# Reading an antibody interface on a DUF4259 domain-containing protein

The antibody Fv covered a mixed surface on its target, a DUF4259 domain-containing protein: a helical face, an acidic stretch beside it, and an aromatic patch built from strands and a loop.

Target sequence: MSEREWQALTQSEEAFMVNSYEIDILAGVWGDLDDADQSRPVKELAGILLTLIDRGWIEVRRVAPWTSPSGEEGFQLGELVPRDQLRAVLEDASNWEYPHDNWIGAVTLAETEAGKEITRRSPEEMAE

Starting Fv: VH: EVQLVESGGGLVQPGGSLRLSCAASGFTIKYQKIHWVRQAPGKGLEWLGEIKVGFFITDYADSVKGRFTISADTSKNTAYLQMNSLRAEDTAVYYCARPPEGRSRADFLYWGQGTLVTVSS VL: DIQMTQSPSSLSASVGDRVTITCRASQDISSYLAWYQQKPGKAPKLLIYSASTLQSGVPSRFSGSGSGTDFTLTISSLQPEDFATYYCQQGLIHPVTFGQGTKVEIK

The two are predicted to dock like this:
Amino acid sequence: MSEREWQALTQSEEAFMVNSYEIDILAGVWGDLDDADQSRPVKELAGILLTLIDRGWIEVRRVAPWTSPSGEEGFQLGELVPRDQLRAVLEDASNWEYPHDNWIGAVTLAETEAGKEITRRSPEEMAE
Amino acid sequence: EVQLVESGGGLVQPGGSLRLSCAASGFTIKYQKIHWVRQAPGKGLEWLGEIKVGFFITDYADSVKGRFTISADTSKNTAYLQMNSLRAEDTAVYYCARPPEGRSRADFLYWGQGTLVTVSS
Amino acid sequence: DIQMTQSPSSLSASVGDRVTITCRASQDISSYLAWYQQKPGKAPKLLIYSASTLQSGVPSRFSGSGSGTDFTLTISSLQPEDFATYYCQQGLIHPVTFGQGTKVEIK
Repeated sequence: MSEREWQALTQSEEAFMVNSYEIDILAGVWGDLDDADQSRPVKELAGILLTLIDRGWIEVRRVAPWTSPSGEEGFQLGELVPRDQLRAVLEDASNWEYPHDNWIGAVTLAETEAGKEITRRSPEEMAE
Repeated sequence: EVQLVESGGGLVQPGGSLRLSCAASGFTIKYQKIHWVRQAPGKGLEWLGEIKVGFFITDYADSVKGRFTISADTSKNTAYLQMNSLRAEDTAVYYCARPPEGRSRADFLYWGQGTLVTVSS
Repeated sequence: DIQMTQSPSSLSASVGDRVTITCRASQDISSYLAWYQQKPGKAPKLLIYSASTLQSGVPSRFSGSGSGTDFTLTISSLQPEDFATYYCQQGLIHPVTFGQGTKVEIK
């Protein structure tokens, strides 16, 4: 089932699904696209993403701060971007630009439980 | 200048444990994915796993899952590979590697020099 | 898992020859393919990423082509420093996988 759905994806859809299980900020998603997709308007890329989100495979979150139990500073997946805000967020070209050392608040793809079945990564591997 | 330096390799008996370090300089690992790749003597390259360092999220190849653990200490700018239940077939040169900034996919632009692990009776 | 198969496993060539190495993926990987050069005792060196994009600092005699399942690395005029082992690698999905390597030797 999930392998068959994976096989039916277009190349652009595959790229977005891979970046969702990689937990990439949107700028990193863009950087990982091939030349053809990088030449597309941001509005077109946003539209492709929205179809995957509407299938329930990807969600969009903002990067939030996190401190490990041992005191190490890092990140976590923060607030969900609600569906009624998603088009505006994803069509904003500035959200696709690399923030370098300022990742807090960056727009990030994350996979859902249904998306995990498509990408074949187990939830236990994500918990570490 | 981006640099990765592995250390901690050596001789270990089957069933033993060893911890490798990947010390990073010229960049902050919190913003990177660090990968481990090994190469058995005279053989090809085998990806072992990655850590999304800032998120502390790992993924592993099936061949090492459950025996190897990838971790990082952001205050020391260092990633680690903890290897347990070592077997003769784990004998290899172990590399850490990372993609260029702005890309997260496994296009390994930067590699360390490698550290040799020998698992032998 | 995506299996990567290189051809040939080894070849002998002379300085100035045109060398072609192929890589086949067991399933469609779009253009998410990298090529590496490795010399004995050294770490691999990235030559090409995204199937056809030349890494900065890599000589223009190296080129890559292909998409989907079939990919080619070409060295247009082999130089003495090009005698090495070459690996392809897919980066679409975990586990990341490499071809078995192609050794390019002096004829």

Numbering runs sequentially along each chain. Binder residues are marked HC (heavy chain) or LC (light chain), and unmarked residues belong to the target. All structures and binding effects here were computed and would need testing at the bench.

At the start, the light chain lay against Q11, A15 and V18 of the helix. The heavy chain met the acidic E22, D24 and D32, along with the aromatic W66, F75 and W103.

## 1. LC L92F

LC L92, in CDR-L3, packed against V18. Replacing it with phenylalanine was predicted to strengthen binding. The ring kept V18 and reached W6, while HC F55 picked up W103. The larger side chain probably covered this hydrophobic spot more fully, and the variant became the baseline.

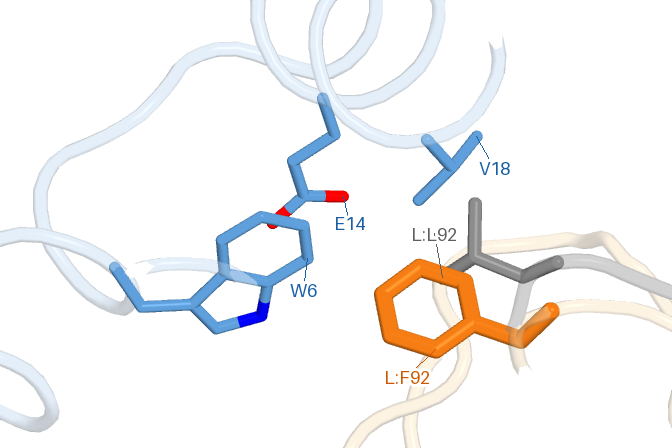
LC L92F is shown with W6, E14 and V18, with the old side chain gray, the new one orange and target residues blue. Each close-up shows one of several predicted models, with close polar atoms joined by dashes; only those that persist from model to model count as bonds in the text.

## 2. HC F55D and LC S30D

HC F55, in CDR-H2, lay against V63, F75, Q76 and W103, and LC S30, in CDR-L1, hydrogen-bonded to Q11. Changing both to aspartate was predicted to weaken binding greatly, and the baseline stood.

No reliable model of the complex emerged. Putting a carboxylate on a nonpolar patch and adding negative charge against an acidic target were both plausible costs, but their shares could not be separated.

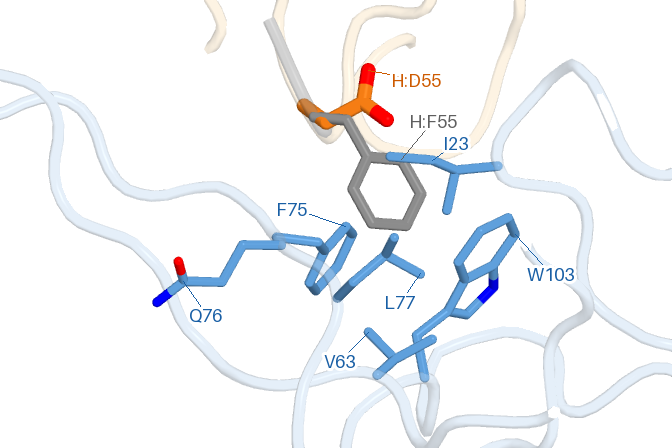
HC F55D is shown with I23, V63, F75, Q76, L77 and W103.

## 3. LC Q27W

LC Q27, in CDR-L1, had no consistent contact with the target. Tryptophan here left predicted binding about the same and was not kept. It lay against M126 and A127 near the target's C-terminus, where contact with a possibly mobile tail may have been worth little.

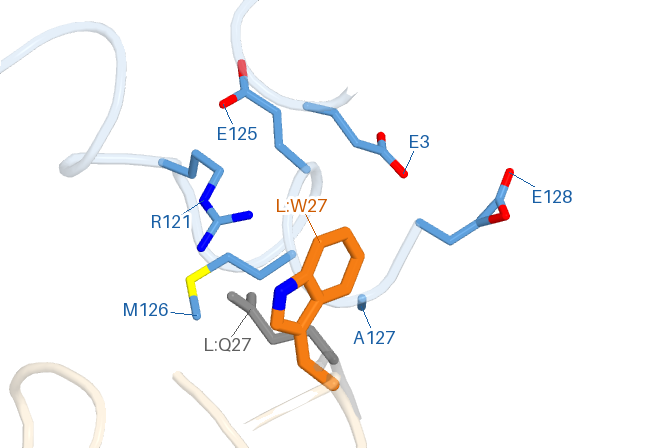
LC Q27W is shown with E3, R121 and the terminal residues E125 to E128.

## 4. HC F55R

This mutation put arginine in place of the ring that rested on V63, F75, Q76 and W103. It was predicted to weaken binding and was dropped.

The arginine only grazed I23, F75 and L77, and a new salt bridge from HC K52 to E22 did not compensate. With the earlier aspartate variant, this suggested that the site needed nonpolar packing that neither charge supplied.

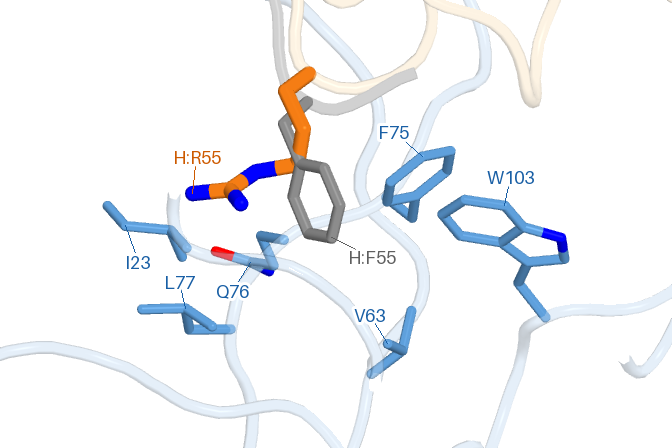
HC F55R is shown with I23, V63, F75, Q76, L77 and W103.

## 5. HC Y31G

HC Y31, in CDR-H1, packed against F75, D101 and W103 and hydrogen-bonded to the D101 backbone. With glycine in its place, binding was predicted to weaken, so the tyrosine stayed.

Glycine scarcely reached F75 and W103. Although HC Q32 gained a hydrogen bond to Y98, that apparently could not replace a side chain offering both an aromatic face and a polar tip.

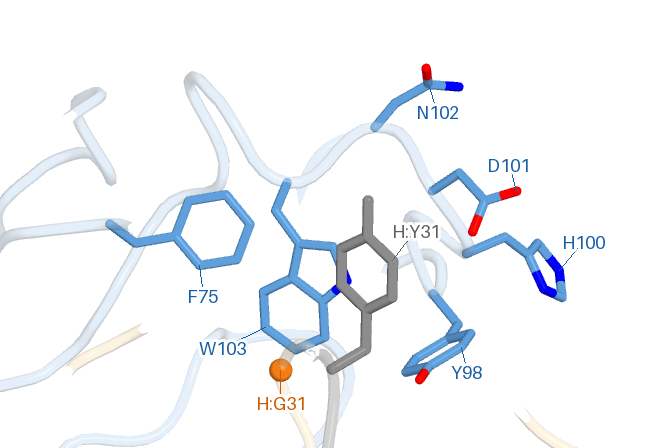
HC Y31G is shown with F75, Y98, H100, D101, N102 and W103.

## 6. HC G54E

HC G54, in CDR-H2, made a backbone-to-backbone hydrogen bond with F75. Glutamate at this position was predicted to weaken binding and was not retained.

The backbone bond survived, and the new side chain packed on W103. However, HC F55 lost W103, HC Y31 lost its bond to D101, and HC E101 lost its packing on Y98. The glutamate probably crowded its neighbors, outweighing the contacts that HC K33 and HC K52 gained with E22.

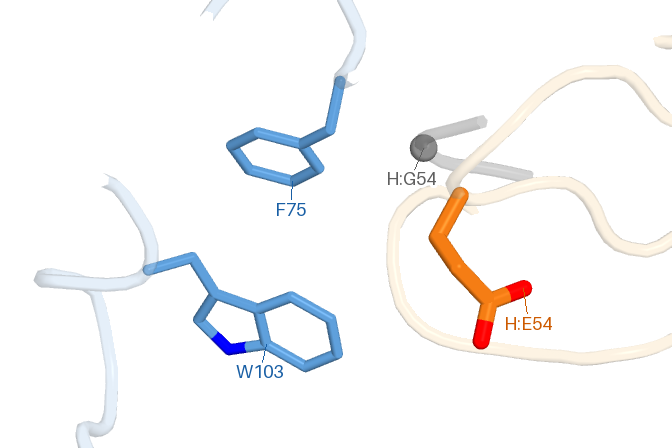
HC G54E is shown with F75 and W103.

## 7. LC S30H

Histidine replaced the serine that hydrogen-bonded to Q11. Predicted binding was essentially unchanged, and the baseline kept its serine.

The histidine packed on Q11 and E14 and hydrogen-bonded to E14, while LC Y32 gained a bond to N19. Exchanging polar partners at this edge of the interface seemed to be a roughly even trade.

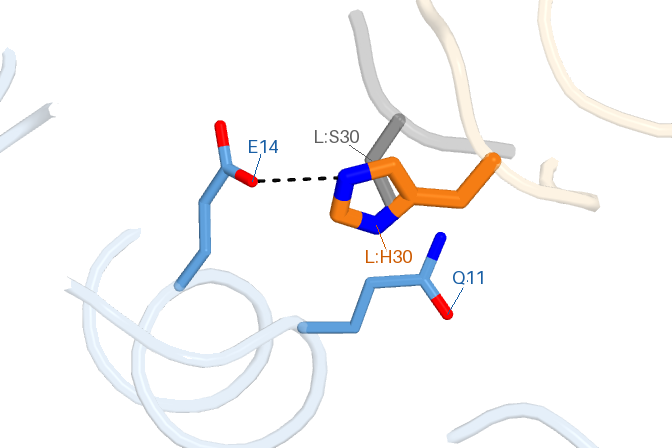
LC S30H is shown with Q11 and E14.

## 8. HC G102W

HC G102, in CDR-H3, only brushed A27, G28, G31 and Y98. Mutation to tryptophan made no clear difference to predicted binding and was not carried forward.

The tryptophan packed on D24 and W103 and hydrogen-bonded to D24 and the I23 backbone, and other polar contacts formed nearby. The contacts did not explain why so much added interaction brought no benefit.

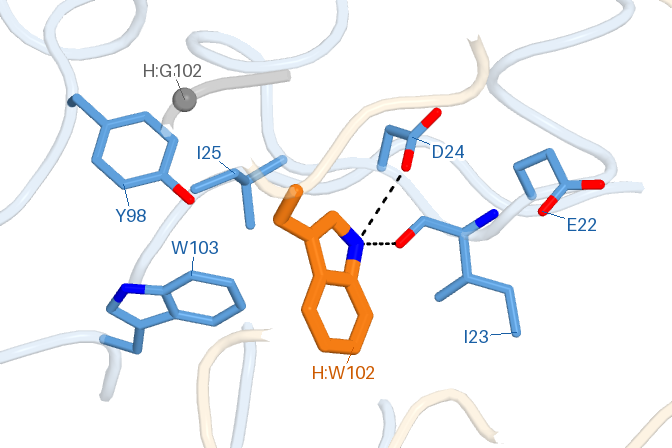
HC G102W is shown with E22, I23, D24, I25, Y98 and W103, with the old binder overlaid on the new pose.

## 9. LC S31N and LC Y32R

Both CDR-L1 residues made only light contact in the baseline, LC S31 with Q11 and LC Y32 with A15 and D32. Together, the mutations were predicted to weaken binding, and neither was kept.

The asparagine skimmed Q11 and D34. The arginine packed on V18 without forming a salt bridge, so its charge may have gone uncompensated, though neither mutation was tested alone.

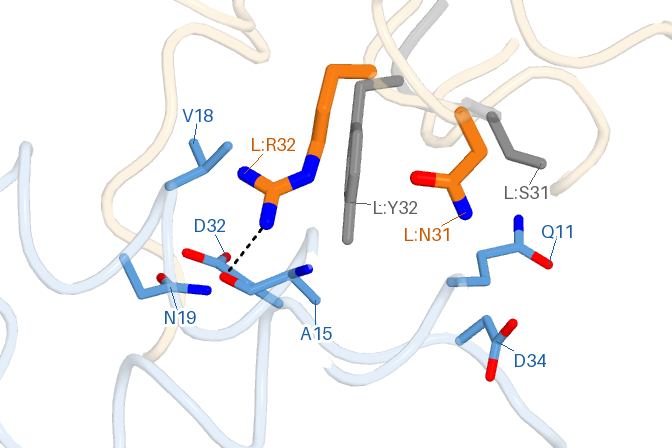
LC S31N and LC Y32R are shown with Q11, A15, V18, N19, D32 and D34.

## 10. HC K52F and HC R105K

HC K52, in CDR-H2, packed on E22 and hydrogen-bonded to its backbone, while HC R105, in CDR-H3, packed on D32. This pair of mutations was predicted to strengthen binding and entered the baseline.

HC F52 packed on I23 and W103. HC K105 lay against V18, N19 and D32, hydrogen-bonding to the V18 backbone and, through its own backbone, to D32. Elsewhere, HC D59 formed a salt bridge with R120, and LC Y32 engaged N19. The ring may have extended the hydrophobic cluster while the slimmer lysine fitted the helix better, but the gain could be credited only to the pair.

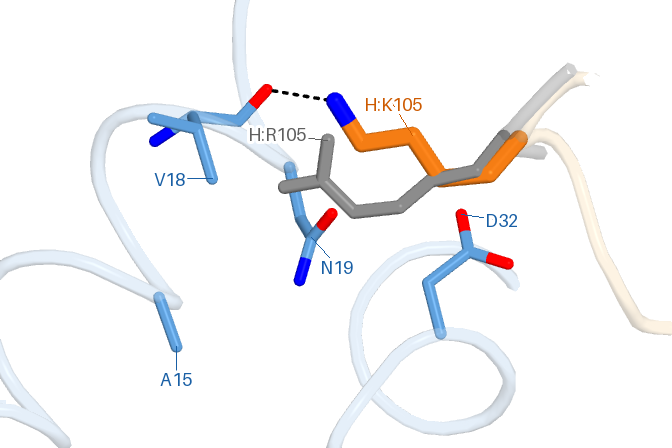
HC R105K is shown with A15, V18, N19 and D32.

## 11. HC F52L and HC F56Y

In CDR-H2, HC F52 packed on I23 and W103, and HC F56 on W66 and E72. The variant carrying leucine and tyrosine was predicted to weaken binding, so both phenylalanines stayed.

The tyrosine kept W66 and hydrogen-bonded to E72, but the leucine made only slight contact with I23 and none with W103. HC F55 also lost I23. Looser hydrophobic packing was a likely cause, although a cost from the tyrosine could not be excluded.

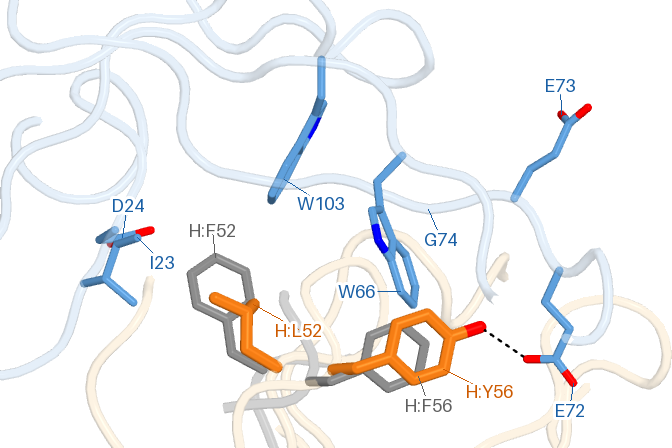
HC F52L and HC F56Y are shown with I23, D24, W66, E72, E73, G74 and W103.

## 12. HC S104Y and LC Y32Q

HC S104, in CDR-H3, hydrogen-bonded to D24 and, through its backbone, to D32. LC Y32 packed on N19 and hydrogen-bonded to it and to the D32 backbone. Mutating both left predicted binding about level, and the baseline was unchanged.

HC Y104 kept the backbone bond, spread across D24, I25, G28, Y98 and W103, and hydrogen-bonded to Y98. LC Q32 packed only on V18. HC R103 gained a salt bridge to D32, while HC D59 lost its bridge to R120 and HC E101 its bond to H100. Gains and losses may have cancelled.

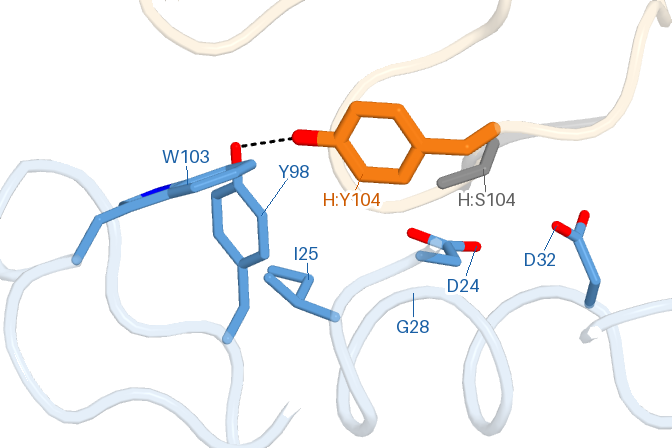
HC S104Y is shown with D24, I25, G28, D32, Y98 and W103.

## 13. LC F92I

LC F92 now packed against W6, E14 and V18. Isoleucine in its place was predicted to weaken binding and was discarded.

Like the original leucine, it reached only V18. Contacts shifted elsewhere too, but the agreement between the two aliphatic residues suggested that the ring's reach toward W6 mattered beyond hydrophobicity alone.

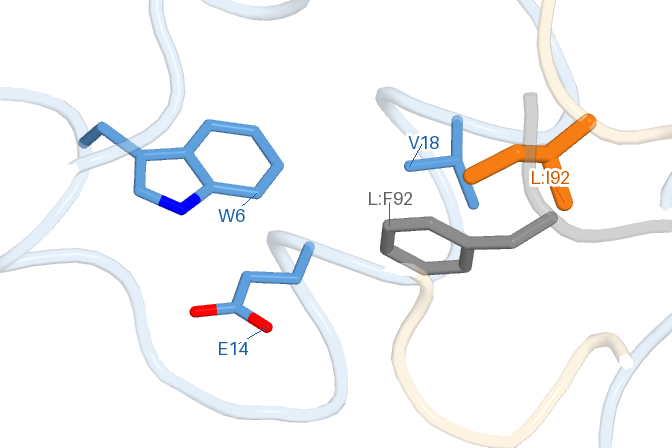
LC F92I is shown with W6, E14 and V18.

## 14. HC F56L and LC Y32W

HC F56 rested on W66 and E72, while LC Y32 hydrogen-bonded to N19 and the D32 backbone. A large loss of binding was predicted when they became leucine and tryptophan, and the variant was set aside.

The leucine kept only W66. The tryptophan packed on A15 and V18 without either hydrogen bond, and HC F52 lost I23. The glutamine variant had lost the same bonds with no net penalty, so reduced CDR-H2 packing or the tryptophan's bulk may have contributed.

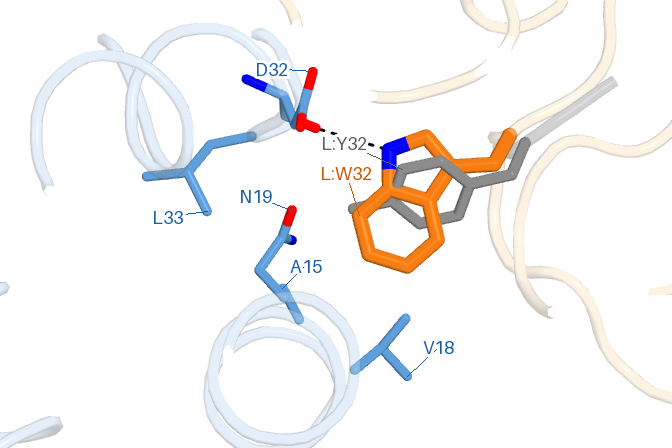
LC Y32W is shown with A15, V18, N19, D32 and L33.

## What the predictions favor on this target

The best design carried LC L92F, HC K52F and HC R105K. Its interface was modelled with confidence, and it was predicted to bind far more strongly than the starting Fv.

Final Fv: VH: EVQLVESGGGLVQPGGSLRLSCAASGFTIKYQKIHWVRQAPGKGLEWLGEIFVGFFITDYADSVKGRFTISADTSKNTAYLQMNSLRAEDTAVYYCARPPEGRSKADFLYWGQGTLVTVSS VL: DIQMTQSPSSLSASVGDRVTITCRASQDISSYLAWYQQKPGKAPKLLIYSASTLQSGVPSRFSGSGSGTDFTLTISSLQPEDFATYYCQQGFIHPVTFGQGTKVEIK

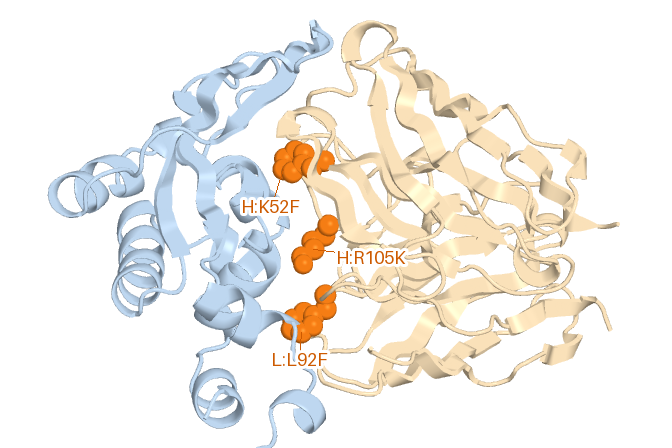
The final complex is shown with the target pale blue, the binder pale orange and side chains that differ from the start as orange spheres.

Above all, the predictions favored aromatic side chains on the target's hydrophobic patches: phenylalanine at LC 92 against W6 and V18, and HC Y31 and HC F55 against F75 and W103. Glycine at HC 54 appeared to leave these heavy-chain rings room while bonding to the F75 backbone.

Support was less direct for phenylalanine at HC 52 against I23 and W103, phenylalanine at HC 56 against W66, and lysine at HC 105 and tyrosine at LC 32 near N19 and D32, since these positions changed only in pairs.

The predictions argued against charge at HC 54 or HC 55 and against shrinking the rings at HC 31 or LC 92. Larger side chains at LC 27, LC 30 and HC 102 added contacts without a clear predicted gain, so new bulk seemed best spent where it extended an existing hydrophobic contact.